Q: The target is a DUF302 domain-containing protein: MKRLMTAAAAALIAATPALADFEERRSTDDVATVMDRLEAAVNTAGATVFARVNHGAGAVSVDMELVDAELLVFGNPMLGTPALQDDIRAGLMLPLRVLVYADGEGSVITWETPEGMFDGLEIAAEAPYLERMNGALNNLTAAAAGE

The starting nanobody is: EVQLLESGGGLVQAGDSLRLSCAASGRTFVLEAMGWFRQAPGKEREFVAAIDLFDGSTYYADSVKGRFTISRDNAKNTVYLQMNSLKPEDTAIYYCAALGLFGSRDRYYPGSYNYWGQGTQVTVSS

The predicted pose of the binder on its target:
Amino acid sequence: MKRLMTAAAAALIAATPALADFEERRSTDDVATVMDRLEAAVNTAGATVFARVNHGAGAVSVDMELVDAELLVFGNPMLGTPALQDDIRAGLMLPLRVLVYADGEGSVITWETPEGMFDGLEIAAEAPYLERMNGALNNLTAAAAGE
Amino acid sequence: EVQLLESGGGLVQAGDSLRLSCAASGRTFVLEAMGWFRQAPGKEREFVAAIDLFDGSTYYADSVKGRFTISRDNAKNTVYLQMNSLKPEDTAIYYCAALGLFGSRDRYYPGSYNYWGQGTQVTVSS
Repeated sequence: MKRLMTAAAAALIAATPALADFEERRSTDDVATVMDRLEAAVNTAGATVFARVNHGAGAVSVDMELVDAELLVFGNPMLGTPALQDDIRAGLMLPLRVLVYADGEGSVITWETPEGMFDGLEIAAEAPYLERMNGALNNLTAAAAGE
Repeated sequence: EVQLLESGGGLVQAGDSLRLSCAASGRTFVLEAMGWFRQAPGKEREFVAAIDLFDGSTYYADSVKGRFTISRDNAKNTVYLQMNSLKPEDTAIYYCAALGLFGSRDRYYPGSYNYWGQGTQVTVSS
């Protein structure tokens, strides 16, 4: 009996909603170069860099292999405070975070959408700070990509 | 640094149309919105129109709604103000303004805007 083994397609579709919460851009430049541009763009835009975490260096410190990967943690209270006022648990997801990692010939810049980041919180889908966060992430990651 | 350069002002007759342009240059990734304000002699600078650069949402003063259209050329960091059915009371210096990513969100308030052009004169004669 041939069964409609679209289970593989259904399994892929079931995973896709979680992947739809992640955005990405690609750059032909290496991780350090893209991260330097991202950090500079954040500073120029008037936000604060709270941390630049080098996951690759972390792996080396324990004699493990990892592709180059760095995380930038940054924010501005004008943008983040309204989310915290609506649900203080948004503080688990803020400040904003962008990851850059090596992939083949260059780098991938990736981040969580604000909608996905706050899923399950008391955050209205139409909250105006979601649009602002999306716009900031899109502009800053484009600058990081060299666009 | 962001620089805004207006163009397209001039002298026209009531009922005519005019199109203003504003080109943004420099570190334009810091911009969230662009818009237009105007100032007639002896009056305060007043809001005309704005456009959000991320999603294209537009905002208009009641006095220009239905006559003016703001738009954006994504390829050039340029915004336009199409001004139709011009009236003598539209006579003013028109200023391009831009709002930064992390500033105030009140698009109607001139104090929210971080960057300003030098202005272009629009004169509508009867």

A: All structures and binding outcomes here are computed predictions, not measurements.

Q: Numbering each chain sequentially, what does the binder mutation p.Asp52Gln do in CDR2?

A: Asp52 sits near the target's Glu131, both negatively charged. The modelled interface improves, and this becomes the working design. Gln52 only grazes Glu131, while binder Phe54 gains contact with that glutamate. Relief of charge repulsion is the likely benefit.

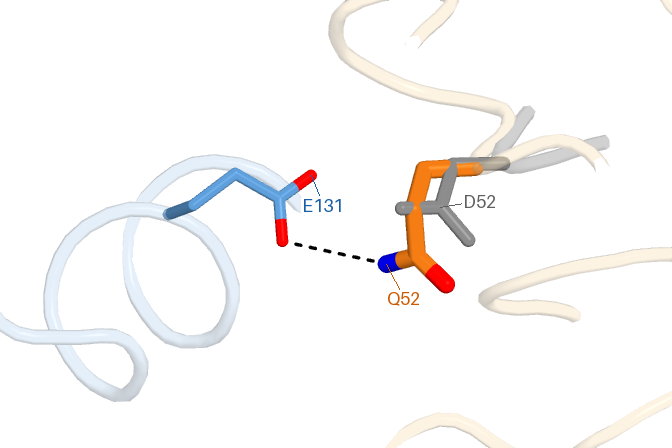
p.Asp52Gln beside Glu131, with the old side chain gray, the new one orange and the target blue. Each close-up shows one of several predicted models, with close polar atoms joined by dashes; only those that persist from model to model count as bonds in the text.

Q: What about p.Phe29Ser + p.Gly103Leu, in CDR1 and CDR3?

A: Phe29 rests against target Ala41, Thr44, Leu140 and Ala143 and makes a backbone hydrogen bond to Asn139; Gly103 makes one to target Arg132. The modelled interface deteriorates sharply, so the pair is dropped. No reliable pose emerges. Lost hydrophobic packing or crowding by leucine could be responsible.

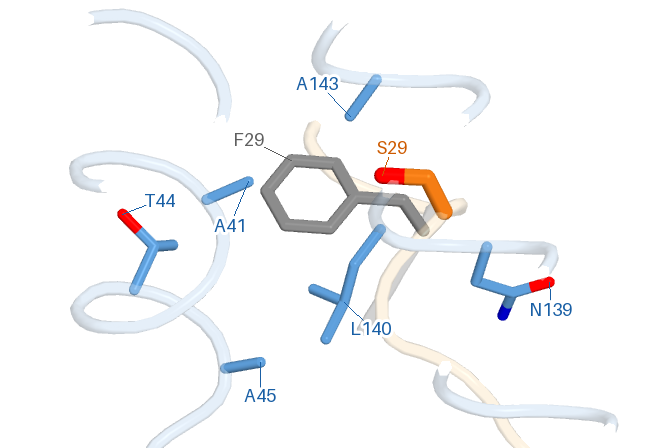
p.Phe29Ser, overlaid on the earlier pose, near target Ala41, Thr44, Leu140 and Ala143.

Q: How does p.Phe54Tyr + p.Asp55Ser fare in CDR2?

A: Phe54 lies against target Glu131, Asn134, Gly135 and Asn138, and Asp55 brings another negative charge up to Glu131. This step improves the modelled interface, and both mutations join the working design. Tyr54 keeps the ring's contacts except Glu131, which now hydrogen-bonds to binder Ser55 and touches Gln52. Trading repulsion for a hydrogen bond plausibly helps, though neither mutation is tested alone.

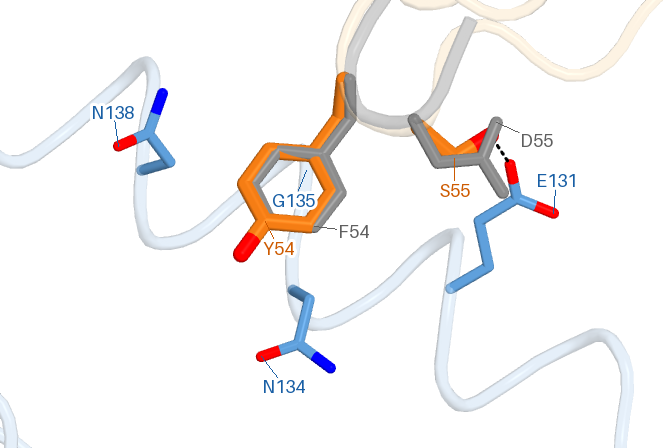
p.Phe54Tyr + p.Asp55Ser with target Glu131, Asn134, Gly135 and Asn138.

Q: And p.Ser104Leu in CDR3?

A: Ser104 just brushes target Met78 and Arg132. The modelled interface is essentially unchanged, so serine stays. Leucine makes the same marginal contacts, suggesting that this position contributes little.

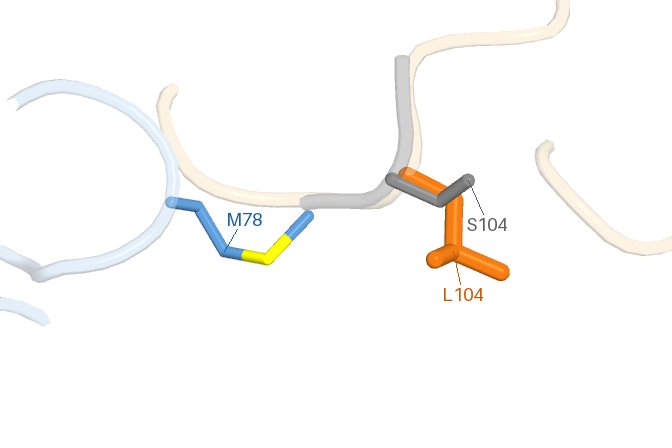
p.Ser104Leu beside target Met78.

Q: What happens with p.Glu32Asp + p.Phe102Asn?

A: Glu32 in CDR1 forms a salt bridge with target Arg132, and Phe102 in CDR3 nestles among target Ala45, Ala47, Asn76, Leu79, Ala136 and Leu140. The modelled interface deteriorates badly, and neither mutation is kept. The pose is uncertain. The shorter aspartate may not reach the arginine, and asparagine may suit the mostly nonpolar patch poorly.

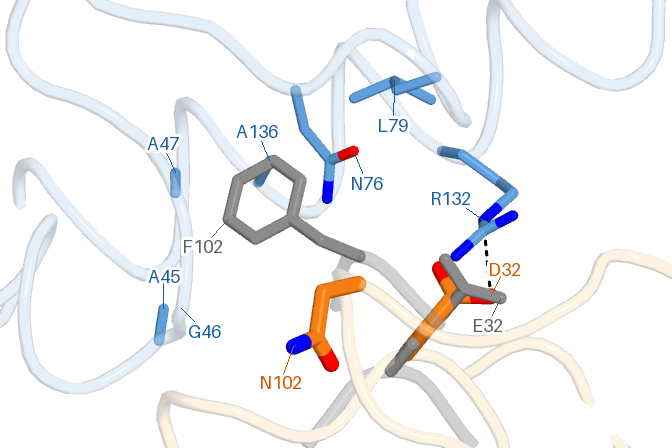
p.Glu32Asp + p.Phe102Asn with target residues including Ala45, Leu79, Arg132 and Ala136.

Q: What does p.Phe102Gln do on its own?

A: Phe102 starts in that same patch, and this time the binder retains Glu32. A large deterioration of the modelled interface follows, so phenylalanine stays. The variant cannot be placed with confidence. Since one mutation suffices, the hydrophobic ring is probably an anchor that a flexible, polar amide cannot replace.

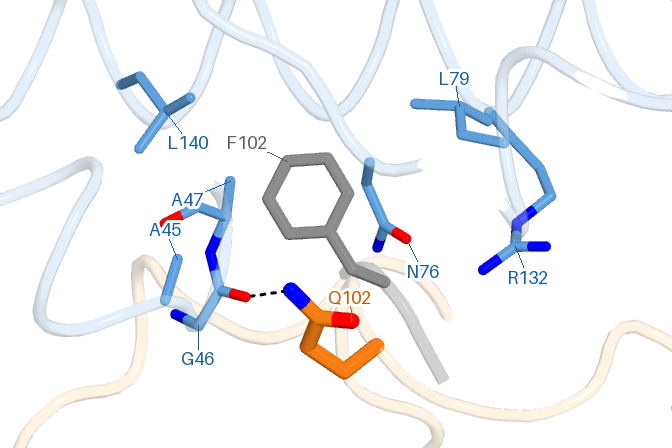
p.Phe102Gln with target residues including Ala45, Ala47, Asn76, Leu79 and Leu140.

Q: How about p.Phe29Ser + p.Leu101Ile?

A: Both original residues touch target Leu140. Leu101, in CDR3, also meets target Ala136 and Asn139 and makes a backbone hydrogen bond to Arg132. Together the mutations make the modelled interface much worse, and they are discarded. There is no dependable pose to inspect. Both steps containing Ser29 fare poorly, which casts suspicion on losing that ring, but isoleucine's different branching could also matter.

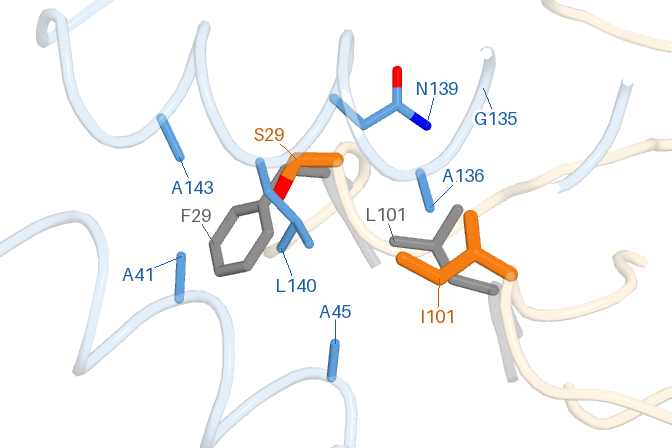
p.Phe29Ser + p.Leu101Ile near target Ala41, Ala136, Asn139, Leu140 and Ala143.

Q: Back in CDR2, what comes of p.Tyr54Ser?

A: Tyr54 covers Asn134, Gly135 and Asn138 on a target helix. The modelled interface deteriorates steeply, and tyrosine is retained. Ser54 makes only glancing contact with target Glu131 and Gly135. Glycine leaves a flat spot on a helix, which a broad ring can probably cover far better than a small serine.

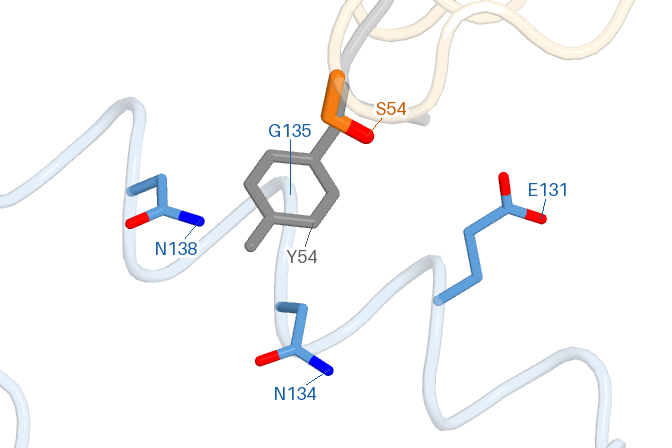
p.Tyr54Ser with target Glu131, Asn134, Gly135 and Asn138.

Q: And p.Glu32Arg + p.Tyr54Leu?

A: Glu32 pairs with target Arg132, while Tyr54 lies over that helix surface. Here too the modelled interface deteriorates greatly, leaving the working design as it is. No trustworthy pose results. Arginine would put like charges where a salt bridge was, and leucine lacks a flat ring, but their effects cannot be separated.

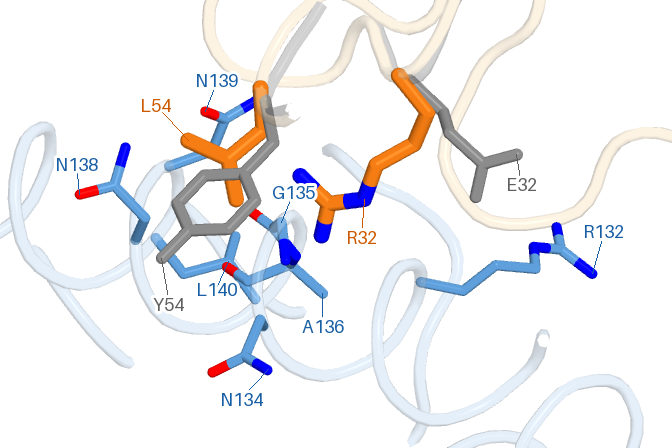
p.Glu32Arg + p.Tyr54Leu, overlaid on the earlier pose, near target Arg132, Asn134, Gly135 and Asn138.

Q: What does p.Arg27Leu change in CDR1?

A: Arg27 leans on target Thr44. The modelled interface holds about level, and arginine stays. Leu27 scarcely reaches Thr44, so that contact appears dispensable.

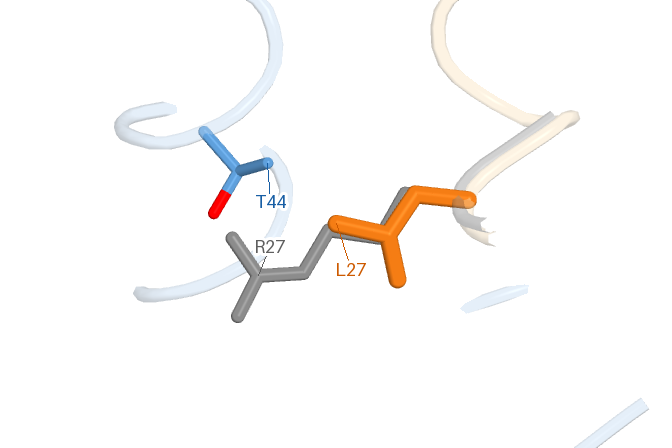
p.Arg27Leu beside target Thr44.

Q: What is the effect of p.Leu101Gln?

A: Leu101 contacts target Ala136, Asn139 and Leu140, with its backbone bonded to Arg132. The modelled interface deteriorates severely, so leucine remains. Gln101 preserves the backbone bond, still touches Ala136 and even adds a hydrogen bond to that alanine's backbone. However, it loses Asn139 and Leu140, and binder Phe29 also loses Leu140. The added bond apparently cannot compensate for a disrupted hydrophobic cluster.

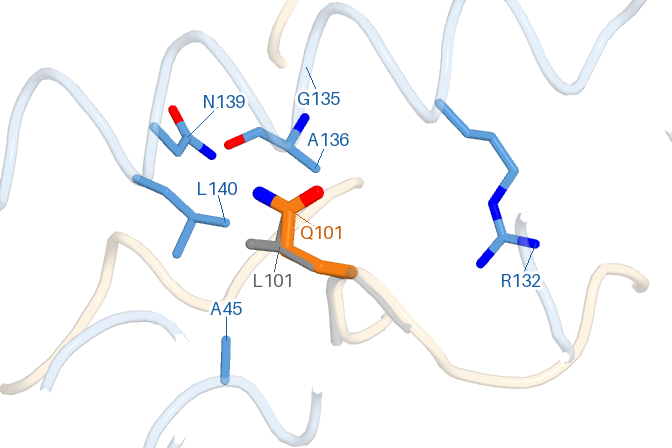
p.Leu101Gln with target residues including Arg132, Ala136, Asn139 and Leu140.

Q: How does p.Ser104Thr compare?

A: Ser104 sits at the fringe of target Met78 and Arg132. Little changes in the modelled interface, and the mutation is not adopted. Thr104 only skims Met78, so its extra methyl group seems to add nothing useful.

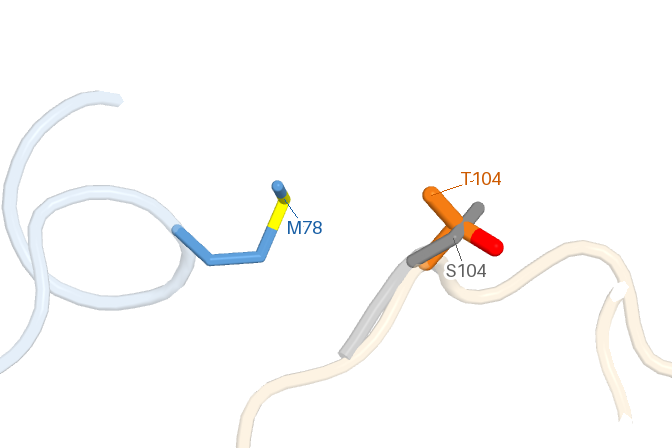
p.Ser104Thr beside target Met78.

Q: What about its CDR3 neighbour, with p.Arg105Ser?

A: Arg105 presses against target Pro128 and Arg132, bringing two positive charges close. The modelled interface improves, and Ser105 enters the working design. Serine gives up Pro128 but still contacts Arg132. Removing the repulsion probably outweighs the lost packing.

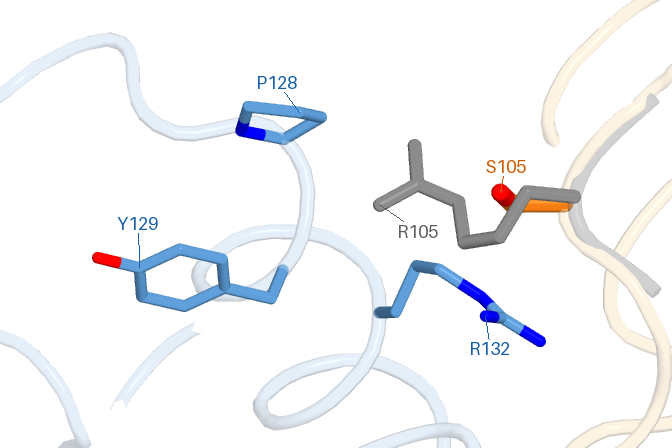
p.Arg105Ser with target Pro128, Tyr129 and Arg132.

Q: From there, what does p.Arg27Asn + p.Ser104Leu do?

A: Arg27 touches target Thr44, and Ser104 remains at the edge of target Met78 and Arg132. This step leaves the modelled interface much the same, and neither mutation carries forward. Asn27 keeps the Thr44 contact and Leu104 now settles against Met78, perhaps too peripherally to matter.

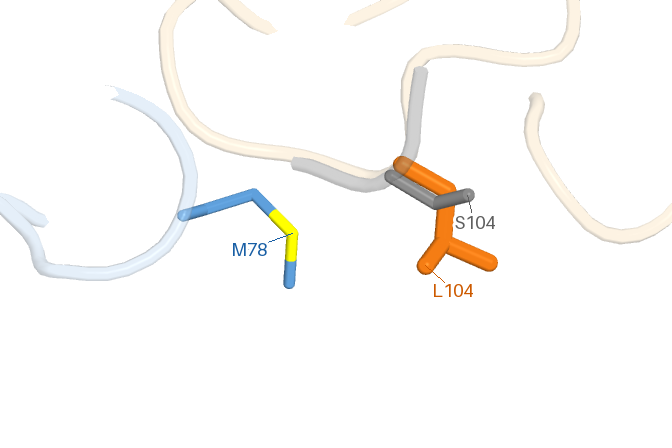
The p.Ser104Leu mutation of this pair, beside target Met78.

Q: And p.Ser104Leu alone, now that Ser105 is present?

A: Ser104 has the same faint contacts with target Met78 and Arg132. Again the modelled interface shows no real change, so serine stays. Leucine does lie against Met78, and the contacts do not explain why that brings no gain.

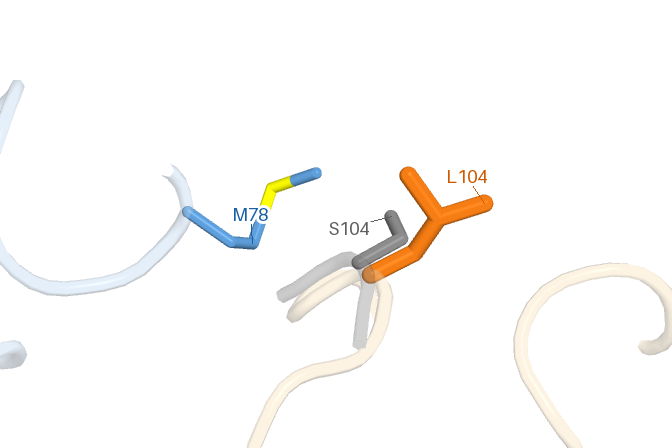
p.Ser104Leu next to target Met78.

Q: How does p.Arg27Ser + p.Leu31Gly turn out in CDR1?

A: Arg27 rests on target Thr44, and Leu31 makes a backbone hydrogen bond to target Asn139. The modelled interface deteriorates heavily, so the working design keeps both original residues. The pose is too uncertain to show new contacts. Since position 27 tolerates other replacements, glycine is the likelier cause, perhaps by loosening the loop that holds the backbone bond in place, but neither mutation is tested alone.

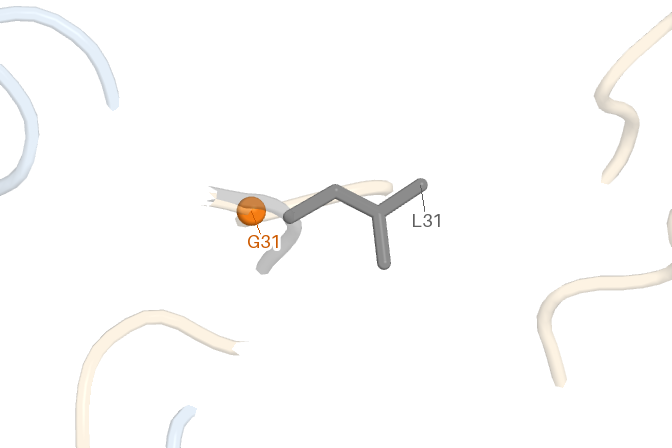
The p.Leu31Gly mutation of this pair, with no target residue near enough to be drawn.

Q: Which design comes out best overall?

A: The working design carrying p.Asp52Gln + p.Phe54Tyr + p.Asp55Ser + p.Arg105Ser. Its modelled interface is confidently predicted and greatly improved over the start.

Its sequence is: EVQLLESGGGLVQAGDSLRLSCAASGRTFVLEAMGWFRQAPGKEREFVAAIQLYSGSTYYADSVKGRFTISRDNAKNTVYLQMNSLKPEDTAIYYCAALGLFGSSDRYYPGSYNYWGQGTQVTVSS

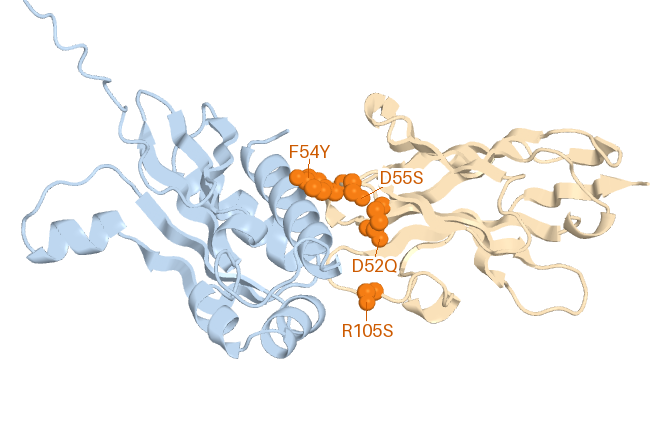
The final complex, with the target pale blue, the binder pale orange and the side chains that differ from the start as orange spheres.

Q: What does this target want from a binder?

A: The predictions favor hydrophobic side chains around target Leu140, supplied by binder Leu101, Phe102 and probably Phe29, plus an aromatic ring at binder position 54 over target Gly135. Polar replacements at 101 or 102, or serine at 54, are costly.

They also favor neutral polar residues at binder positions 52 and 55, near target Glu131, and at 105, near target Arg132, so like charges are best avoided there. The salt bridge from binder Glu32 and the backbone bonds from Leu31 and Gly103 look worth preserving, though none is tested alone. Binder positions 27 and 104 tolerate the single mutations tried, without predicted gain.